# Recognition of a Flavin Reductase Family Protein by a Nanobody: A Case Study

The target is a flavin reductase family protein from Solirubrobacterales.

Target sequence: MQPLPADALRAAMGHFATGVTVVTAGPGRDPHGSTVNAITSVSLAPPLLLICLREDSLTLGALLTAGHFGVNVLREHQTSIAKRFARRGASWDGVTYSQGIVGGVPVIDGALATLECAVHDVADGGDHRIIVGQVLAVEHPEEHVSPLLFYRGTFTKLGA

Starting nanobody: QVQLQESGGGLVQAGGSLRLSCAASGTTSKIFMEGWYRQAPGKERELVAGIYLGFYKKYADSVKSRFTISRDNAKNTVYLQMNSLKPEDTAVYYCAASLIPNVDDFYWGQGTQVTVSS

Here is the predicted structure of the unmutated complex.
Amino acid sequence: MQPLPADALRAAMGHFATGVTVVTAGPGRDPHGSTVNAITSVSLAPPLLLICLREDSLTLGALLTAGHFGVNVLREHQTSIAKRFARRGASWDGVTYSQGIVGGVPVIDGALATLECAVHDVADGGDHRIIVGQVLAVEHPEEHVSPLLFYRGTFTKLGA
Amino acid sequence: QVQLQESGGGLVQAGGSLRLSCAASGTTSKIFMEGWYRQAPGKERELVAGIYLGFYKKYADSVKSRFTISRDNAKNTVYLQMNSLKPEDTAVYYCAASLIPNVDDFYWGQGTQVTVSS
């Protein structure tokens, strides 16, 4: 059987609309972030989610050495944040964030929701690493706020 | 409580090799980080190599490709293979372990001297 071309898989998976997150790690003065849509809930008891990060991601290195990470679910008007952290070595200049209560993980201000996680398990994912996180803290605004979406390779919003 | 005992240090010629061992004992729970730090005279203690979460290896830039950290789970022992040694590698080498993700809560070995002569 011939290996599936990467662009064929990417095109097919692009039909699965997702929200968009920035995964953050590295407490203190050295924050790291990566835009991630490869995320899912895993379990309610214990409360688990998973994310996938590229094997060569700087955020992955920070996450593994810190043992904690943040998941910042983006709202519809945060496309610039999403594009920023889709790049390797993204600058945090002008990004408003605080230190979370779990391991001091960076928490991006204005996110639709934030989840602060301890690393629960790590598995091989080919050119990515699968990270299972135990969710230890969550916050989300009480007001209705619409999410940023990713569909067919493009950032979009509900009702577009 | 974790107790760490280093061995394998000594005097070696530049270009030579040494293997350090760190045997762990005591009441052990799941270890977050284990590895090696070193301290040269007049300098601060610095990370040489660490194993995080039982698998992820990180090395100081100064020792990349020359040093290899490994673990023998059956012997509860961490090794540091040091190849192509340079006089700049001269230091006291300390085994370190942490049970939680926090750089302030390390258990330390007593240290083993490594001296690299030209």

Residues are numbered sequentially along each chain. Every structure and every outcome described here was computed, and no experiment has yet tested any of them.

## CDR1 and CDR2 at the Leu64–Gly67 segment

The first round joined two edits, F32Y/F55I. In the starting binder, Phe32 of CDR1 packed against the target's Gly67, while Phe55 of CDR2 lay against the target's Leu64 and Val122. Carrying F32Y/F55I, the nanobody was probably a weaker binder than the parent, which was kept. Neither new side chain could be placed reliably. Ile55 is still greasy but has no aromatic ring, which may have cost contact area.

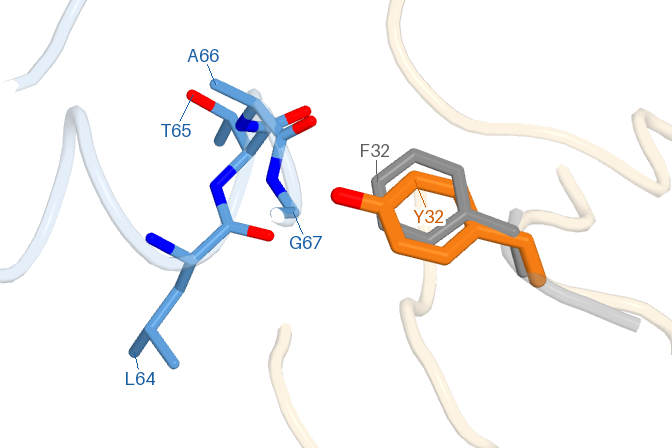
F32Y in close-up, with the old side chain gray, the new one orange and the target's Leu64, Thr65, Ala66 and Gly67 blue; the variant is laid onto the earlier pose. Each close-up shows one of several predicted models, with close polar atoms joined by dashes; some don't hold up in repeat predictions, and the text doesn't count them.

Round two combined F55Q with P101Q. Phe55 again started on Leu64 and Val122; Pro101, in CDR3, rested on the target's Gly67 and His68. In terms of binding, F55Q/P101Q was predicted to be a large step backward, and the parent stood. No dependable contacts emerged for either glutamine. A polar amide is probably a poor match for the hydrophobic Leu64 and Val122.

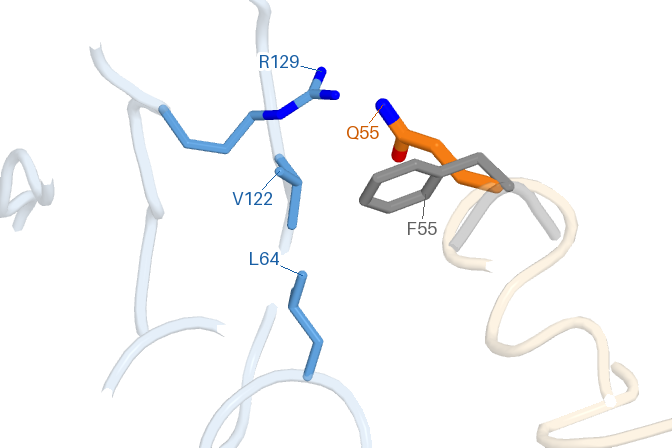
F55Q laid onto the earlier pose, near the target's Leu64, Val122 and Arg129.

Round three was F55L/P101V, touching the same two binder residues and so the same target contacts. With these edits, binding was predicted to come out weaker than for the parent, which was retained. The model gave no trustworthy placement for Leu55 or Val101. Both replacements are hydrophobic, so greasiness alone was apparently not enough; the loss of the ring at 55 may have mattered.

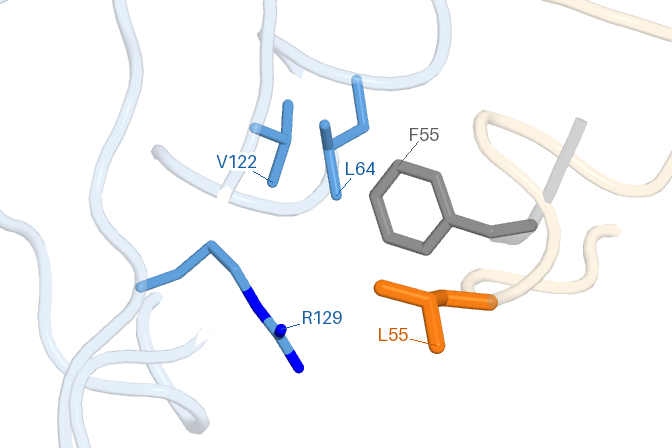
F55L beside the target's Leu64, Val122 and Arg129.

In round four the edits were Y52H/P101L. Tyr52, in CDR2, had packed on the target's Thr65, and Pro101 on Gly67 and His68. Carrying this pair, the nanobody was probably a weaker binder than the parent, which remained in place. The contacts of His52 and Leu101 could not be resolved. Histidine is smaller and more polar than tyrosine, and leucine lacks proline's rigidity; either difference might have contributed.

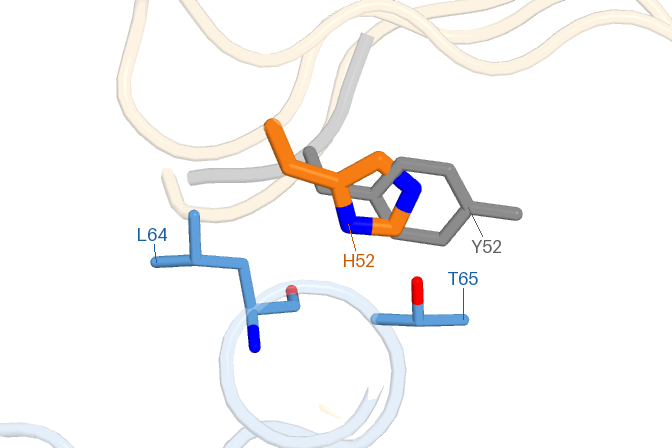
Y52H in close-up with the target's Leu64 and Thr65.

Round five brought F32N/F55Y. The parent's Phe32 touched Gly67, and its Phe55 touched Leu64 and Val122. In terms of binding, the pair was predicted to be a step backward, so the parent was unchanged. Neither residue settled into a clear position. Asn32 exchanged an aromatic ring for a small polar group, a plausible cost, though Tyr55 may have shared the blame.

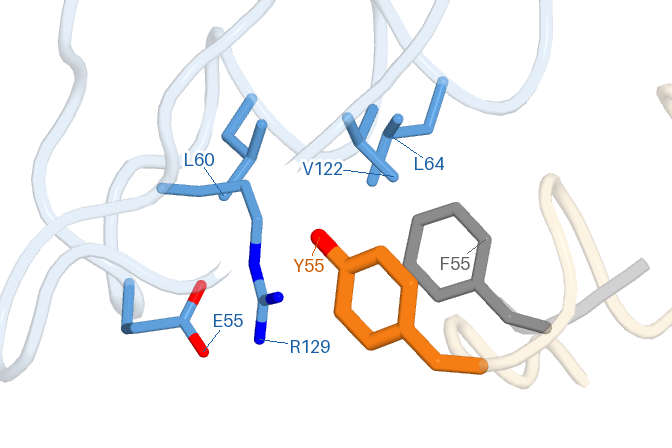
F55Y with the target's Glu55, Leu60, Leu64, Val122 and Arg129.

Round six paired F32L with Y56M. Phe32 sat on Gly67, and Tyr56 of CDR2 packed on the target's Leu64 and Thr65. With F32L/Y56M, binding was predicted to come out weaker than for the parent, which was kept. No reliable contacts were available for the new side chains. Both edits removed an aromatic ring while leaving a hydrophobic residue, which suggests that flat rings suit this surface better.

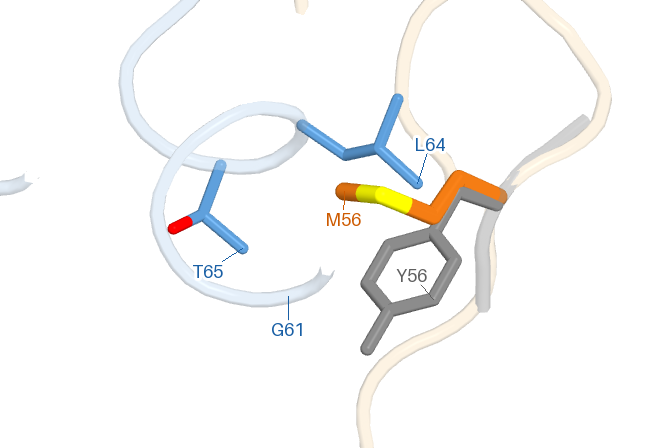
Y56M laid onto the earlier pose, near the target's Gly61, Leu64 and Thr65.

## Position 32 and the CDR3 residue at 104

Round seven was F32Y/K57I. Phe32 packed on Gly67; Lys57, in CDR2, had no steady contact with the target. Carrying these edits, the nanobody was probably a stronger binder than the parent, and it became the new parent. The side chain of Tyr32 hydrogen-bonded to the backbone of the target's Leu64 and packed on Gly67 and Val119. The pose also shifted: the binder's Lys30 formed a salt bridge with the target's Asp121, Tyr52 reached Leu64, and Leu53 moved from Leu64 to Val122. Tyrosine's hydroxyl offers a hydrogen bond that phenylalanine cannot, a likely part of the gain. Ile57 still touched nothing steadily, so its share is unknown.

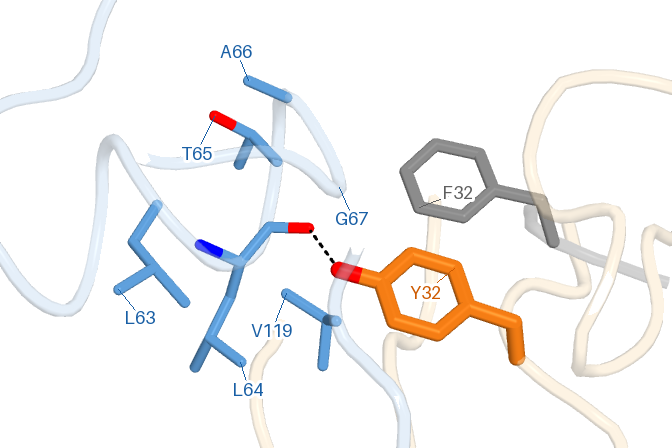
F32Y with the target's Leu63, Leu64, Thr65, Ala66, Gly67 and Val119.

Round eight changed Y32D/D104R. Tyr32 held the contacts just described, and Asp104 of CDR3 hydrogen-bonded to and packed on the target's His68. In terms of binding, Y32D/D104R was predicted to be a large step backward, and the parent stayed. Neither residue had a dependable placement. Asp32 lacked the ring that had packed on Val119, and Arg104 reversed the charge beside His68; both are plausible costs.

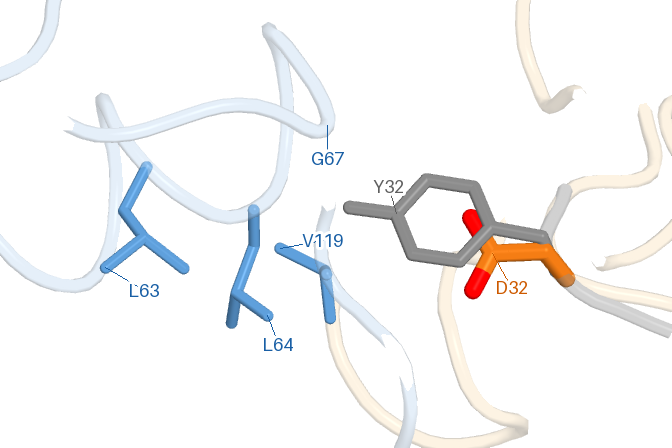
Y32D laid onto the earlier pose, near the target's Leu63, Leu64, Gly67 and Val119.

Round nine carried K30R/D104N. Lys30 bridged to Asp121, and Asp104 engaged His68. With these edits, binding was predicted to come out far stronger than for the parent, and the design was carried forward. Arg30 kept the salt bridge, as its positive charge would allow. Asn104 hydrogen-bonded to the backbone of Gly67 and packed there. Tyr32 now packed on Leu64 rather than Gly67, Phe55 let go of Val122, and Val103 let go of Gly67. A neutral amide may suit the exposed backbone better than a charged acid, but the two edits were not separated.

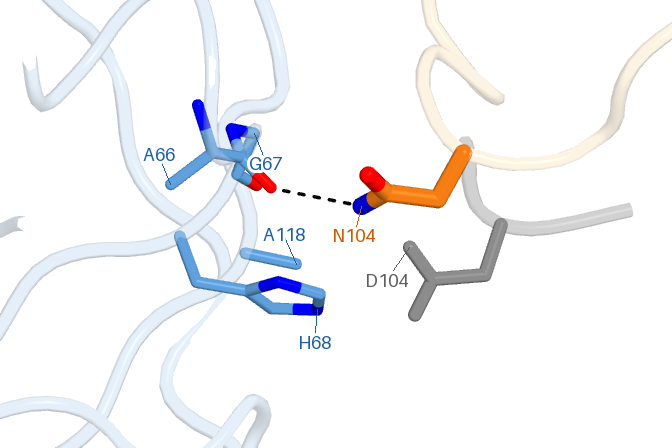
D104N with the target's Ala66, Gly67, His68 and Ala118.

## The aromatic side chains of CDR2

Round ten tried F55L/Y56F. In the new parent, Phe55 packed on the target's Leu64 and Arg129, and Tyr56 on Gly61, Leu64 and Thr65. Carrying the pair, the nanobody was probably a much weaker binder than the parent, which was retained. Leu55 made only marginal contact with the target's Glu55 and Arg129, losing Leu64. Phe56 kept Gly61 and Leu64 and added Leu60, but no longer packed on Thr65. The thinner contact at 55 is the likelier weakness, though this round alone could not prove it.

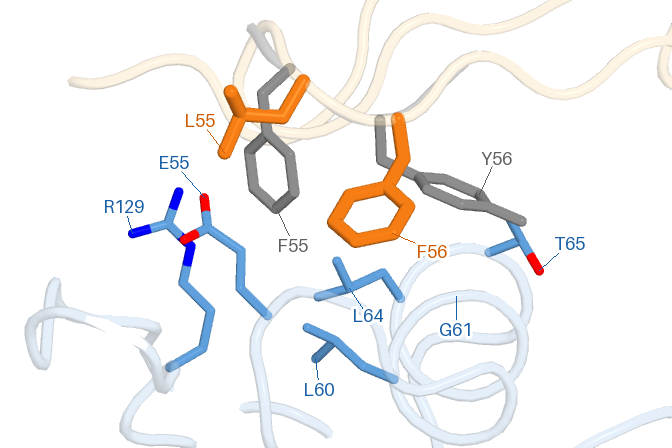
Y56F and F55L with the target's Glu55, Leu60, Gly61, Leu64, Thr65 and Arg129.

Round eleven placed F55D/Y56T at the same two positions, with the same contacts at stake. In terms of binding, the pair was predicted to be a large step backward, and the parent stood. Neither side chain was confidently positioned. Asp55 put a charge near hydrophobic Leu64, and Thr56 is much smaller than tyrosine; any attraction between Asp55 and Arg129 evidently did not compensate.

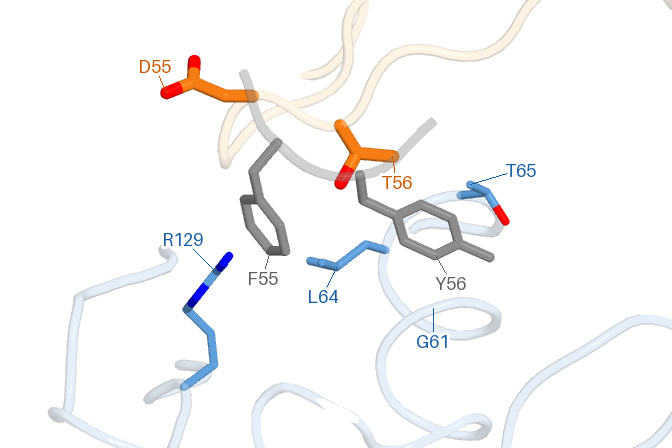
Y56T and F55D with the target's Gly61, Leu64, Thr65 and Arg129.

## Across CDR1, CDR2 and CDR3

Round twelve was Y32R/I100S. Tyr32 hydrogen-bonded to the Leu64 backbone and packed on Leu64 and Val119, while Ile100 of CDR3 packed on Asp121. With this pair, binding was predicted to come out far weaker than for the parent, which was kept. No firm contacts could be assigned. Arg32 replaced a ring with a flexible charged chain, and Ser100 shed most of isoleucine's bulk, so packing probably suffered.

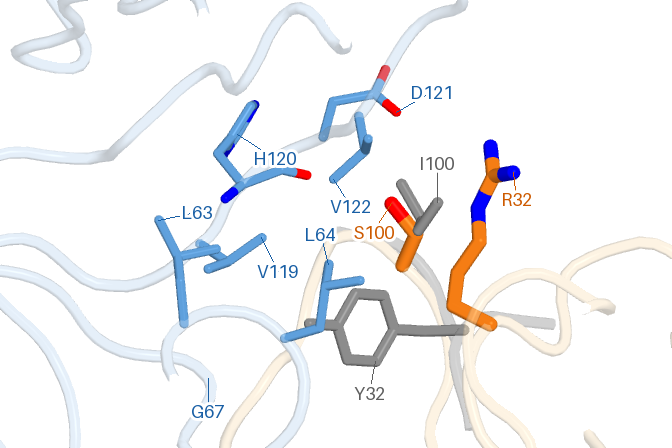
Y32R and I100S laid onto the earlier pose, near the target's Leu63, Leu64, Gly67, Val119, His120, Asp121 and Val122.

Round thirteen joined Y52Q/P101Q. Tyr52 packed on Leu64 and Thr65, and Pro101 now lay against the target's His120. Carrying both glutamines, the nanobody was probably a much weaker binder than the parent, which was unchanged. Their positions were too uncertain to interpret. Gln52 gave up an aromatic ring beside Leu64, a reasonable explanation for part of the loss.

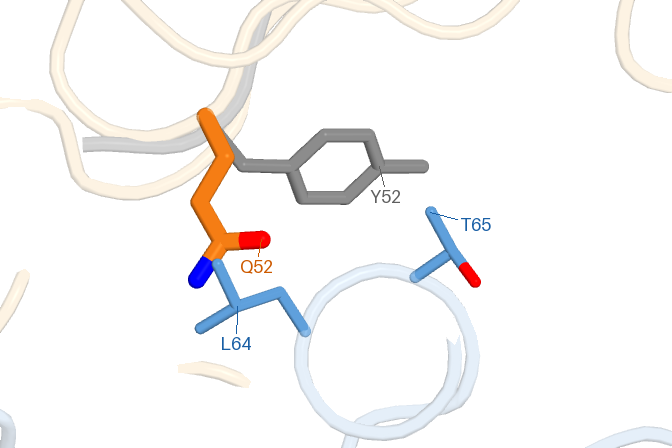
Y52Q laid onto the earlier pose, near the target's Leu64 and Thr65.

Round fourteen took Y32G/Y52D. The two tyrosines shared Leu64, with Tyr32 also on Val119 and Tyr52 also on Thr65. In terms of binding, the pair was predicted to be a large step backward, and the parent remained. The model settled on no clear contacts for either residue. Gly32 has no side chain to pack or hydrogen-bond, and Asp52 is small and charged.

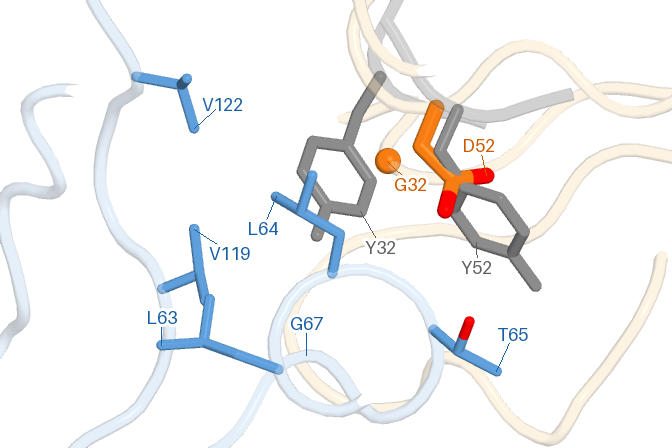
Y32G and Y52D with the target's Leu63, Leu64, Thr65, Gly67, Val119 and Val122.

Round fifteen introduced L53A/Y56F. Leu53 packed on Leu64 and Val122, and Tyr56 on Gly61, Leu64 and Thr65. With these edits, binding was predicted to come out stronger than for the parent, and the design took its place. Ala53 kept only Val122, while Phe56 held all three of tyrosine's contacts. Elsewhere, Val103 packed on Gly67 and Asn104 hydrogen-bonded to the Ala66 backbone. The smaller Ala53 may have let the loops settle more closely. Since Y56F also appeared in round ten, F55L becomes the stronger suspect for that loss.

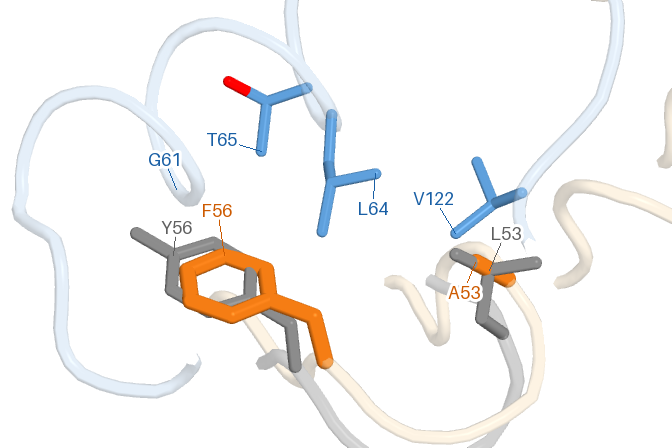
Y56F and L53A with the target's Gly61, Leu64, Thr65 and Val122.

Round sixteen was I100M/F106P. Ile100 packed on Asp121; Phe106, also in CDR3, had no steady target contact. Carrying the pair, the nanobody was probably a weaker binder than the parent, which was kept. Met100 still packed on Asp121, but Pro101 lost His120 and Val103 lost Val119. Proline's rigidity at 106 could have disturbed the loop, although Met100 cannot be excluded.

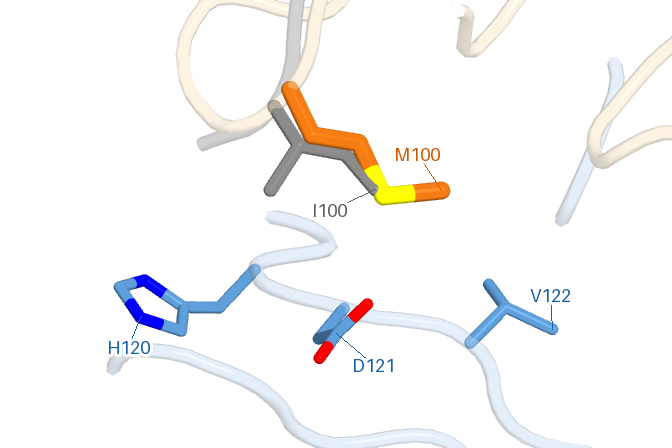
I100M with the target's His120, Asp121 and Val122.

The best design overall was therefore that of round fifteen, predicted to bind far more strongly than the starting nanobody. It carries K30R/F32Y/L53A/Y56F/K57I/D104N.

Final nanobody: QVQLQESGGGLVQAGGSLRLSCAASGTTSRIYMEGWYRQAPGKERELVAGIYAGFFIKYADSVKSRFTISRDNAKNTVYLQMNSLKPEDTAVYYCAASLIPNVNDFYWGQGTQVTVSS

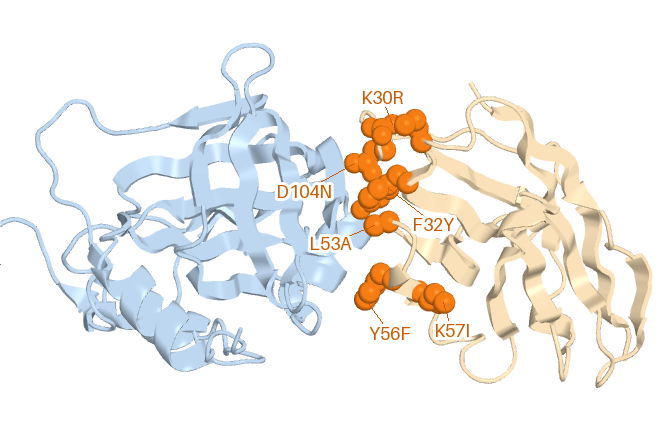
The whole final complex, with the target pale blue, the binder pale orange and the side chains that differ from the start shown as orange spheres.

## What this target wants from a binder

The predictions favor aromatic side chains around the target's Leu64. At 32, tyrosine adds a hydrogen bond to the Leu64 backbone; asparagine, leucine, aspartate, arginine and glycine all appeared in losing pairs. Tyrosine at 52 and phenylalanine at 55 are best kept, since every replacement tried there came with a predicted loss. At 56, tyrosine or phenylalanine can serve, whereas methionine and threonine fared poorly in their pairs. Alanine is acceptable at 53.

In CDR3, the predictions favor asparagine at 104, near Ala66 and His68, and disfavor arginine. Pro101 and Ile100 are best left alone, and Val103 adds packing on Gly67 and Val119. A positive charge at 30 can pair with Asp121, but that bridge is not among the final model's confident contacts, so its value is less certain.

What to avoid, on this evidence, is charge or small polar groups in place of the CDR2 aromatics, and swaps that keep greasiness but lose the ring. Because the edits always came in pairs, these remain leanings about single positions, not proofs.